The site on this XRE family transcriptional regulator from Paenibacillaceae sets a small nonpolar patch among charged groups. V7 and V69 lie on strands, with H67 on a nearby loop. Around them are the helical residues E12, E16 and R42 and the loop residue D71. A binder has to cover the patch without leaving those charges buried and unpaired.

Target sequence: MAKRRFVTNIQEVRKERGMTQQEVGQGFRKPVDITMISRWERGVVRPTATNLLELARVLKINPAKLHFVEDRQDSL

The starting binder is a nanobody: QVQLVETGGGLVQPGGSLRLSCTASGFSSTLSLMTWYRQAPGKQRELVAVITGSGTLTNYTDSVRGRFTISRDNTKNMVYLQMNSLKPEDTAVYYCNVLYSDSWGQGTQVTVSS

Predicted structure:
């Protein structure tokens, strides 16, 4: 199913903050389901720009420090 | 300051193998992605492989997928690149880095030639 995956540090940041996936999802203005948090963490789906900013706020991290690297050689 | 030392390069025949090692110092966060890049003469530096700080996710550029394996040992603060089935096109200076870092090591030369 997950043909194109991103390598992302979302899970590492969440664990560093001592938060569960449920706590992260509940921190959004419109709560995000645990399944979507898991898909973001596994690099299956890239968050939208709006969700990325909210995710960074919930995780208390500069959005520029949330990384997503695809398998293609895009500019880093 | 992050300091990076790449080792393990050399001259090898096509089809051969090399294992590159990267020692990172001044680096203490599992939040950072670790990368291998390469730069062939006259070409731009290109991303080869990436690994999460915990080692849970990896990815590769298409030209090396199935031949190269990135790994890390966090107890030794080491990142590795196992390169199998080497081709002349893999000839380059190889660099490791923390993603988006401006600090670069000297790199290690890999030359694949018959």
């Amino acid at each position: 199913m997950a043909k194109r995956r991103f390598v992302t540090n979302i899970q590492e940041v969440r664990k560093e903050r001592g938060m569960t996936q449920q706590e992260v999802g509940q921190g959004f203005r419109k709560p995000v389901d645990i399944t979507m948090i898991s898909r973001w963490e596994r690099g299956v789906v890239r968050p939208t720009a709006t969700n990325l900013l909210e995710l960074a706020r919930v995780l208390k991290i500069n959005p520029a420090k949330l990384h997503f690297v695809e398998d293609r050689q895009d500019s880093l | 300051q992050v300091q990076l030392v790449e080792t393990g390069g050399g001259l090898v025949q096509p089809g051969g193998s090399l294992r590159l090692s990267c020692t990172a110092s001044g680096f203490s966060s599992t939040l950072s992605l670790m990368t291998w890049y390469r730069q062939a003469p006259g070409k731009q530096r290109e991303l080869v492989a990436v690994i999460t700080g915990s080692g849970t996710l990896t990815n590769y550029t298409d030209s090396v997928r199935g031949r190269f394996t990135i790994s890390r040992d966090n107890t030794k603060n080491m990142v590795y690149l196992q390169m199998n089935s080497l081709k002349p096109e893999d000839t380059a200076v190889y660099y490791c880095n923390v993603l988006y870092s401006d600090s670069w090591g000297q790199g290690t030369q890999v030359t694949v030639s018959s």

Residues are numbered sequentially along each chain, without an antibody numbering scheme. Every structure here is computed, and every gain, loss or unchanged result is an estimate rather than a measurement.

## Variant 1: positions 54 and 100

Given S54->R + Y100->V, predicted binding drops steeply. In the starting design, S54 in CDR2 hydrogen-bonds to the target's E12, and Y100 in CDR3 rests against its H67. Arginine could pair with a glutamate, but may be too long for a spot that serine already reaches, while valine offers H67 less surface. The variant has no reliable placement to test either idea, so the starting sequence remains the working design.

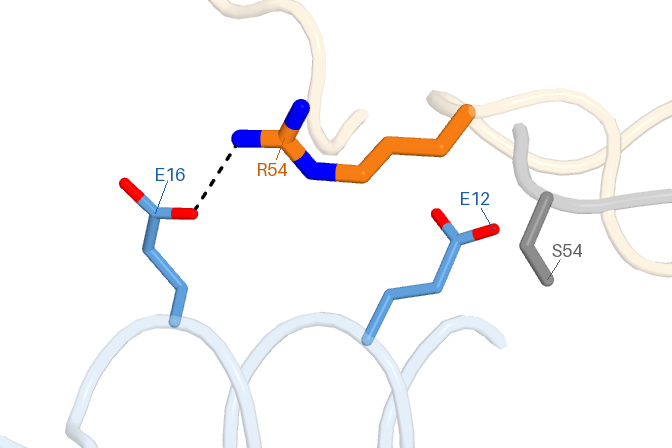
S54->R near the target's E12 and E16, with the old side chain gray, the new one orange and target residues blue. The close-ups each come from a single predicted structure, whose polar contacts are dashed; the discussion ignores those that don't recur across predictions.

## Variant 2: positions 50, 52 and 99

Upon V50->A + T52->D + L99->F, the complex is predicted to form far less readily, and its arrangement becomes uncertain. The binder's V50 and L99 cover the target's V7, V69 and H67 between them, while T52 hydrogen-bonds to E12. Alanine shrinks that cover, phenylalanine reshapes it and aspartate brings acid toward acid. Any of these could be responsible, and none is kept.

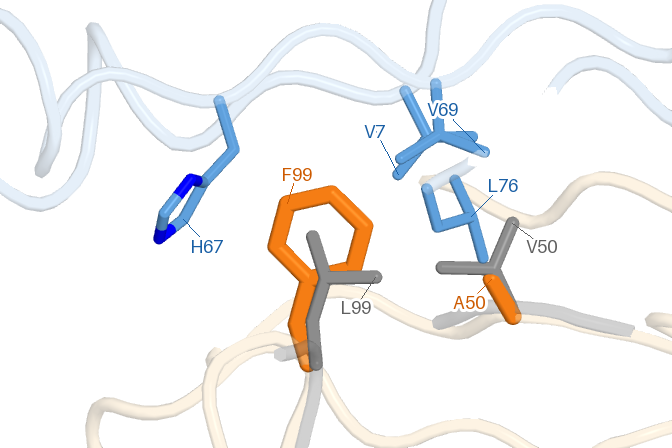
L99->F and V50->A laid onto the earlier pose, with the target's V7, H67 and V69.

## Variant 3: positions 52 and 100

The predicted outcome for T52->N + Y100->R, compared with the working design, is a gain. N52 keeps threonine's hydrogen bond to the target's E12 and also packs against it. The binder's S54 adds a backbone hydrogen bond to E12, while T56 loses its bond there. R100 only grazes the target's H67, where tyrosine packed. A better fit around the glutamate is a plausible cause, though the replacements are not separated. Both carry forward.

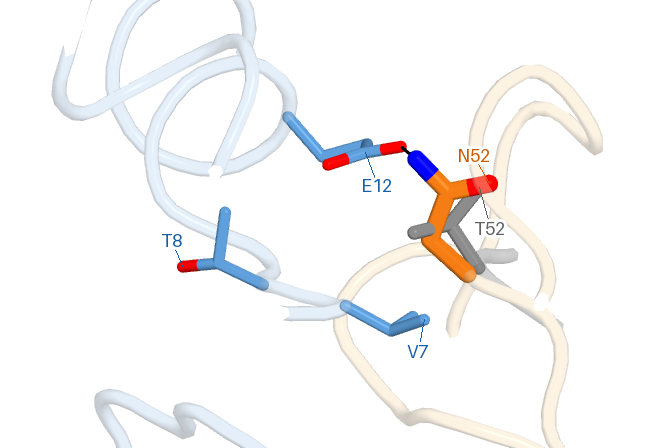
T52->N beside the target's V7, T8 and E12.

## Variant 4: positions 28, 31 and 59

Provided S28->D + L31->I + N59->G are present, the binder's hold is expected to tighten. In CDR1, I31 keeps leucine's backbone hydrogen bond to the target's N9 and its packing on E12 and V13. D28 puts a negative charge near E16, where serine made no lasting contact, which is unlikely to help.

G59 in CDR2 gives up asparagine's bond to the target's R5 backbone and its packing on D71. However, the framework's Y60 gains a backbone hydrogen bond to D71 and its D62 meets Q73, while the binder's L33 leaves V69. Removing a side chain may let the framework settle closer. All three replacements enter the working design.

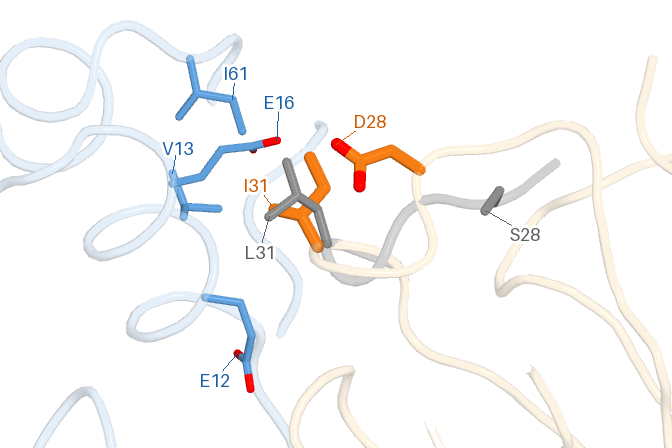
L31->I and S28->D with the target's E12, V13, E16 and I61.

## Variant 5: positions 53 and 59

The model suggests that G53->S + G59->N leaves affinity far lower than before. S53 in CDR2 skims the target's E12 much as glycine does, and N59 recovers its bond to the R5 backbone. But the binder shifts, gaining contact between its L47 and the target's D74 while losing the backbone bonds from S54 to E12 and from Y60 to D71. Earlier designs accommodate N59, so the loss of G53 is suspect, perhaps because the loop needs glycine's backbone freedom. The pair is discarded.

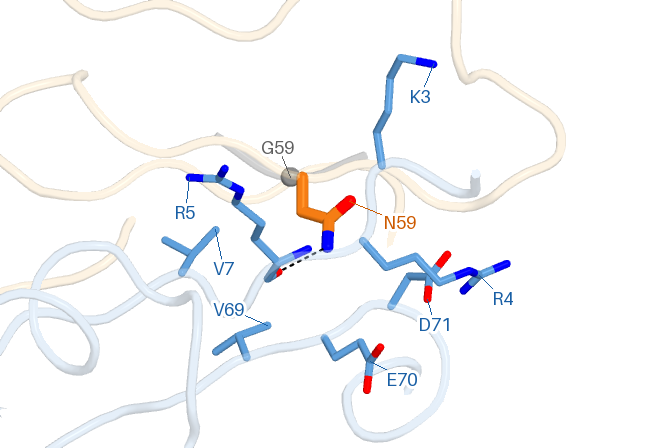
G59->N with the target's R5, V7 and D71.

## Variant 6: positions 30, 53 and 57

With T30->Y + G53->N + L57->V, predicted binding falls sharply and no dependable pose emerges. The binder's T30 and G53 lie at the edge of the target's E12, where larger residues could crowd the contact. L57 in CDR2 packs against the target's V7, T8 and R42, a span that the shorter valine may not cover. The working design stands.

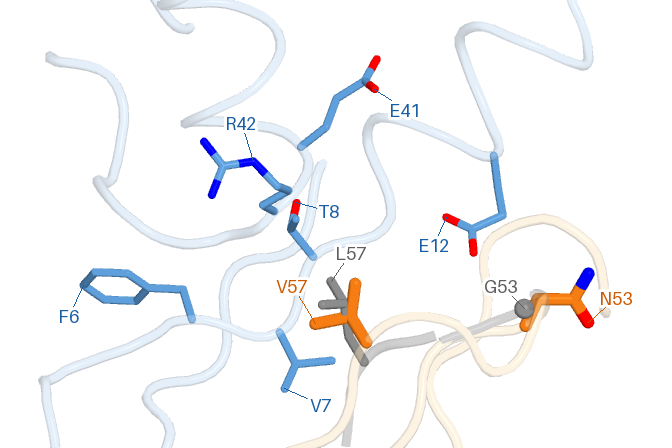
L57->V and G53->N with the target's V7, T8, E12 and R42.

## Variant 7: positions 51 and 57

After I51->L + L57->P, the modelled complex forms much less readily, with no settled geometry. The binder's I51 hardly reaches the target's V7, so its replacement would probably act through the shape of CDR2. Proline removes L57's reach toward V7 and R42 and constrains the backbone as well. Neither replacement is retained.

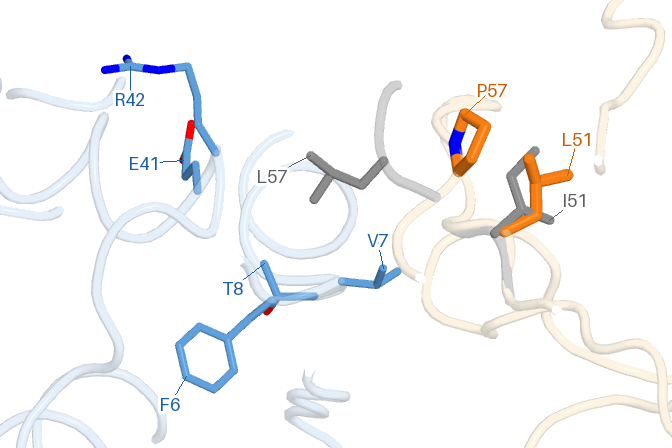
L57->P and I51->L laid onto the earlier pose, near the target's V7, T8 and R42.

## Variant 8: positions 53, 57 and 59

For G53->K + L57->H + G59->K, the computed result against the working design is a heavy loss. Lysines might seem suited to the target's E12 and D71, which the two glycines lightly touch, but complementary charge helps only if the side chain fits. Histidine also puts a polar ring where leucine covers the target's V7. With no trustworthy pose, these remain possible causes, and the variant is set aside.

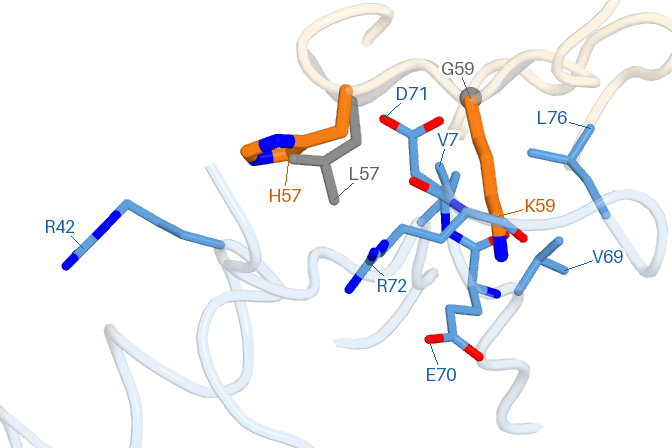
L57->H and G59->K laid onto the earlier pose, with the target's V7, R42 and D71.

## Variant 9: positions 57 and 99

If L57->P + L99->R are present, the hold is predicted to loosen greatly. Both binder leucines cover the nonpolar patch, L57 at the target's V7 and L99 at H67 and V69. Arginine would bring a charge onto that surface, but proline also appears in variant 7, so the cost of R99 itself is unknown. The binder cannot be placed with confidence, and both leucines stay.

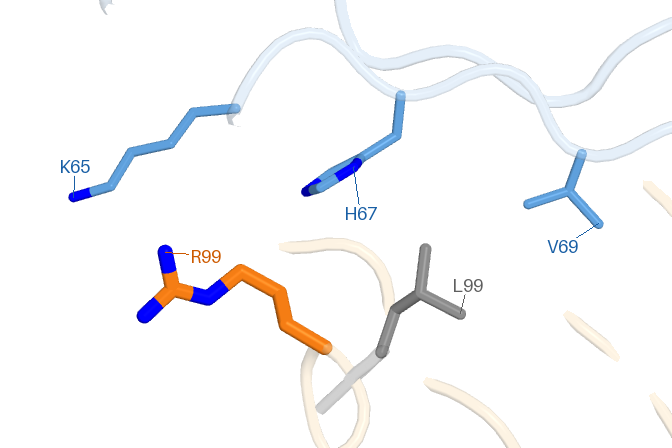
L99->R laid onto the earlier pose, beside the target's K65, H67 and V69.

## Variant 10: positions 52 and 57

According to the model, N52->L + L57->Y leaves affinity much lower and the pose unresolved. Leucine is about the size of asparagine but cannot donate its side-chain hydrogen bond to the target's E12, which could leave the carboxylate covered and short of a partner. Tyrosine may be too bulky for leucine's place between the target's V7 and R42. The working design is unchanged.

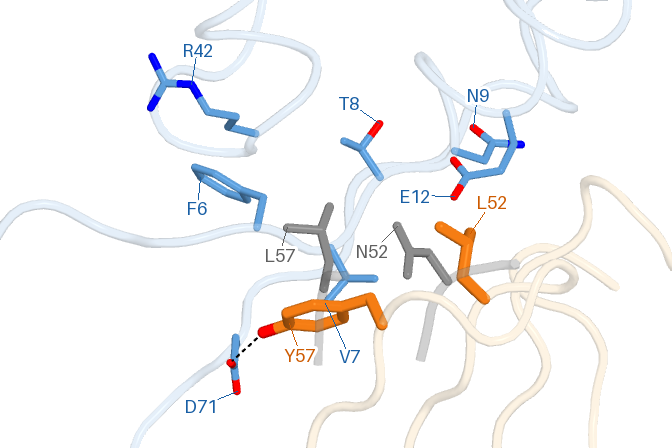
L57->Y and N52->L with the target's V7, E12 and R42.

## Variant 11: positions 28 and 51

Given D28->S + I51->V, predicted binding rises. Restoring serine removes the binder's negative charge near the target's E16 and adds no steady contact. V51 brushes V7 just as isoleucine does. Some packing is actually lost, between the binder's S54 and E12 and between its D62 and Q73. Relief of repulsion is the simplest inference, although valine may also help CDR2 settle. Both replacements carry forward.

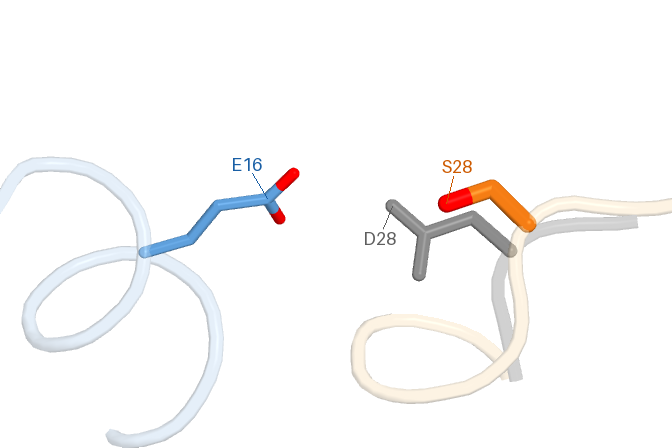
D28->S near the target's E16.

## Variant 12: positions 53 and 57

Upon G53->Y + L57->R, the complex is expected to form far less readily. Y53 packs on the target's E12, which glycine scarcely touches, but the binder's S54 loses its backbone bond to that residue. R57 keeps contact with the target's R42, now a like-charged neighbor, and gives up V7. The added packing apparently does not repay these losses, and the pair is dropped.

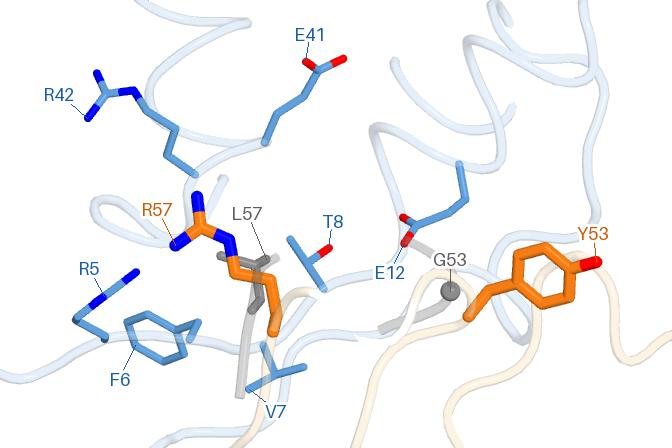
L57->R and G53->Y with the target's V7, E12 and R42.

## Variant 13: positions 30 and 52

Relative to the working design, the predicted outcome for T30->H + N52->D is a large loss, without a credible pose. Aspartate has nearly the shape of the binder's N52, but swaps a hydrogen-bond donor for a negative charge beside the target's E12. That would fit variant 2 as well. Histidine, replacing a threonine that only skims E12, may also contribute. Neither is adopted.

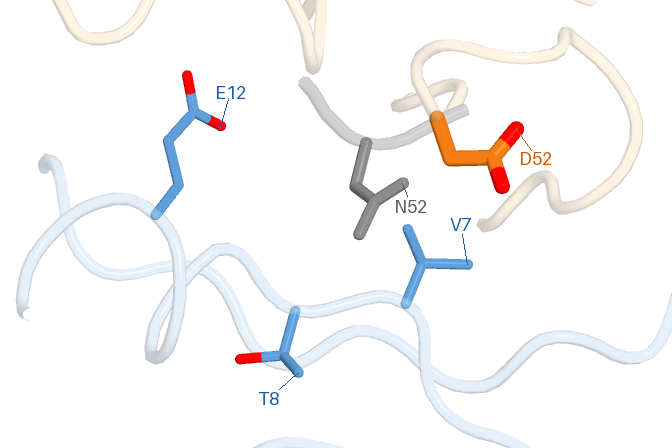
N52->D beside the target's V7, T8 and E12.

## Variant 14: positions 52, 54 and 99

With N52->K + S54->G + L99->K in place, the modelled hold loosens severely and the binder has no clear position. Lysine offers the target's E12 an opposite charge, but is much longer than the asparagine that bonds to it. G54 removes the hydroxyl that also engages E12, and K99 puts charge where leucine covers H67 and V69. Two parts of the interface change at once, so the cause is unassigned and the working design stays.

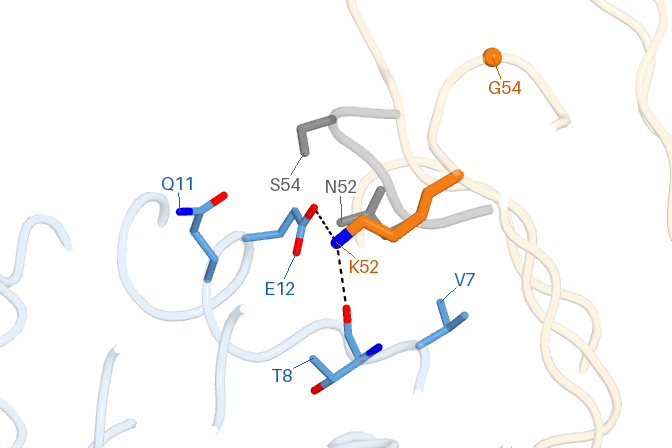
N52->K and S54->G with the target's V7, Q11 and E12.

## Variant 15: positions 31 and 57

The model suggests that I31->Y + L57->Y leaves affinity far below that of the working design. Y31 preserves isoleucine's backbone bond to the target's N9 and its packing on E12, V13 and E16, and also reaches I61. Y57 keeps R42 but trades V7 for R4, and the framework's R65 loses a hydrogen bond to the target's R72 backbone. The lost contacts point more toward position 57 than 31, though neither replacement is kept.

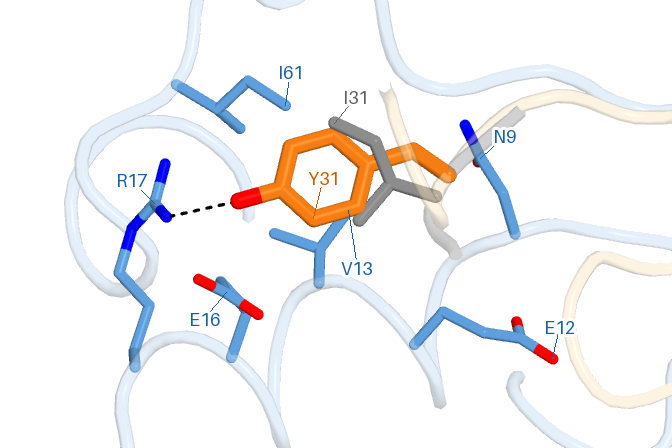
I31->Y with the target's N9, E12, V13, E16 and I61.

## Variant 16: positions 53 and 59

Given G53->D + G59->A, predicted binding drops sharply. Both new side chains pack where the glycines make only glancing contact, D53 on the target's E12 and A59 on D71. Meanwhile the binder's N52 loses its packing on E12, S54 loses a hydrogen bond to it, and L99 leaves V69. An acid beside E12 plausibly disturbs the loop, although a cost from alanine cannot be excluded. Both glycines remain.

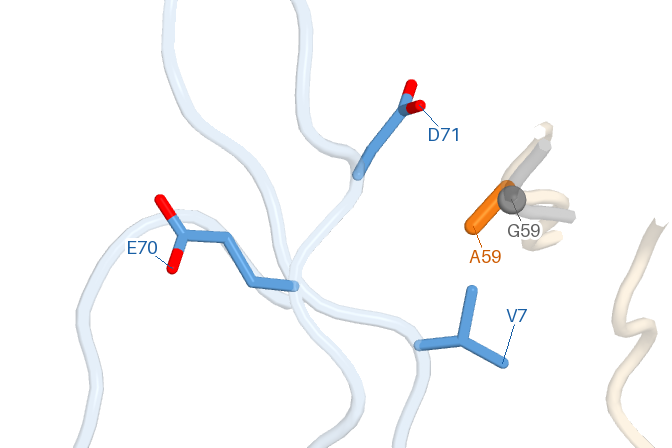
G59->A beside the target's V7, E70 and D71.

## Variant 17: positions 31 and 57

After I31->V + L57->R, the computed complex forms much less readily. V31 retains all of isoleucine's contacts with the target's N9, E12, V13 and E16. R57 again touches R42 while losing V7, and here it also approaches the target's positively charged R5. Uncovering the valine and adding repulsion seem the likelier causes, and the variant is not taken up.

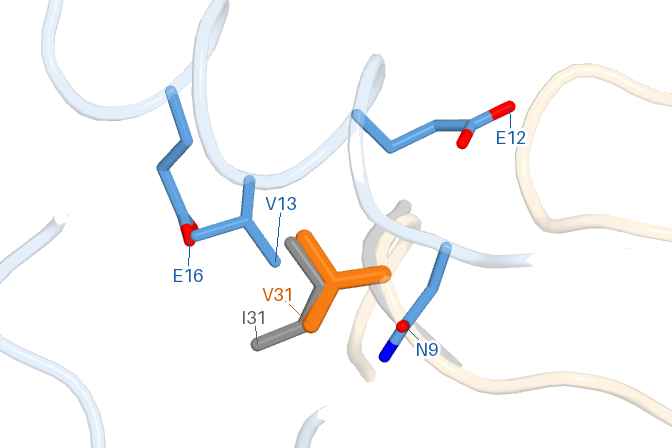
I31->V with the target's N9, E12, V13 and E16.

## Variant 18: positions 33 and 53

The predicted outcome for L33->G + G53->Y is a major loss against the working design, with the pose left uncertain. L33 in CDR1 packs on the target's V7, N9 and H67, so glycine probably leaves a hollow in the interface. Y53 adds bulk beside E12, as in variant 12, and could share the blame. Both are discarded.

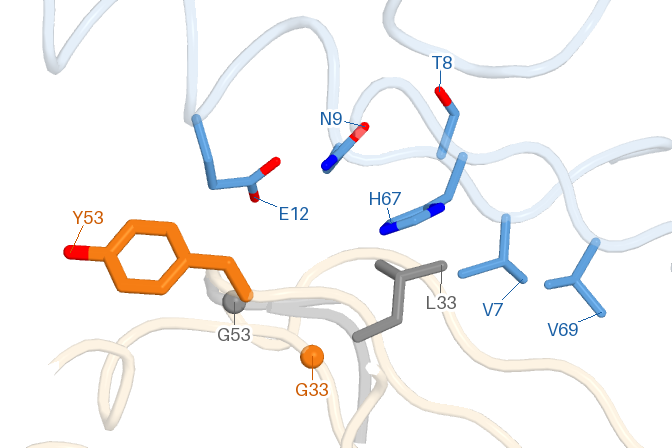
L33->G and G53->Y laid onto the earlier pose, with the target's V7, N9, E12 and H67.

## What the target asks of a binder

The best design overall is variant 11: QVQLVETGGGLVQPGGSLRLSCTASGFSSTISLMTWYRQAPGKQRELVAVVNGSGTLTGYTDSVRGRFTISRDNTKNMVYLQMNSLKPEDTAVYYCNVLRSDSWGQGTQVTVSS

It differs from the start by L31->I + I51->V + T52->N + N59->G + Y100->R. Its predicted binding is far better than the starting design's, and its interface is modelled with confidence.

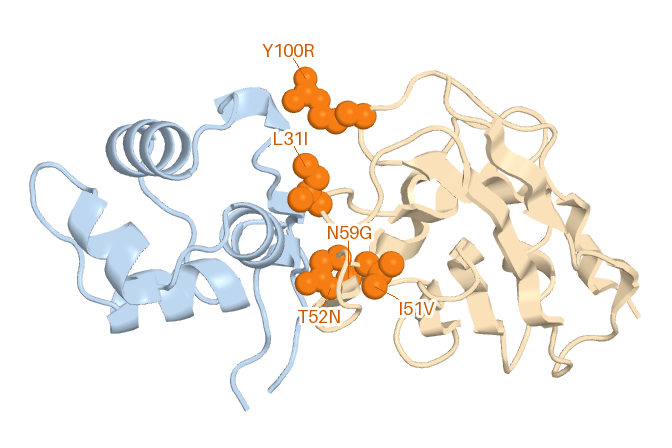
The whole final complex, with the target pale blue, the binder pale orange and side chains that differ from the start as orange spheres.

The predictions favor aliphatic cover for the target's V7, V69 and H67, supplied by the binder's L33, V50, L57 and L99. Leucine at 57 is the most thoroughly tested: every variant that makes it shorter, cyclic, aromatic or charged fares much worse. No replacement is tested alone, however, so each positional preference is an inference.

At the target's E12, they favor compact, neutral hydrogen-bond donors, N52 and S54, with glycine between them. Every variant that gives position 53 a side chain is predicted to bind far more weakly. I31 packs along the same target helix, and its backbone bond to N9 persists with each side chain tried. At the margins, G59 accompanies a backbone bond from the framework's Y60 to the target's D71, which also forms a salt bridge with the binder's R65. In the final model, the binder's R100 packs on H67 and bonds to the A64 backbone.

The predictions argue against acids near the target's E12 and E16, positive charge on the nonpolar patch or near R5 and R42, and long basic side chains at 52 to 54 despite the neighboring glutamate. They favor keeping V7 covered and the hydrogen bonds to E12 intact over adding bulk for extra contact.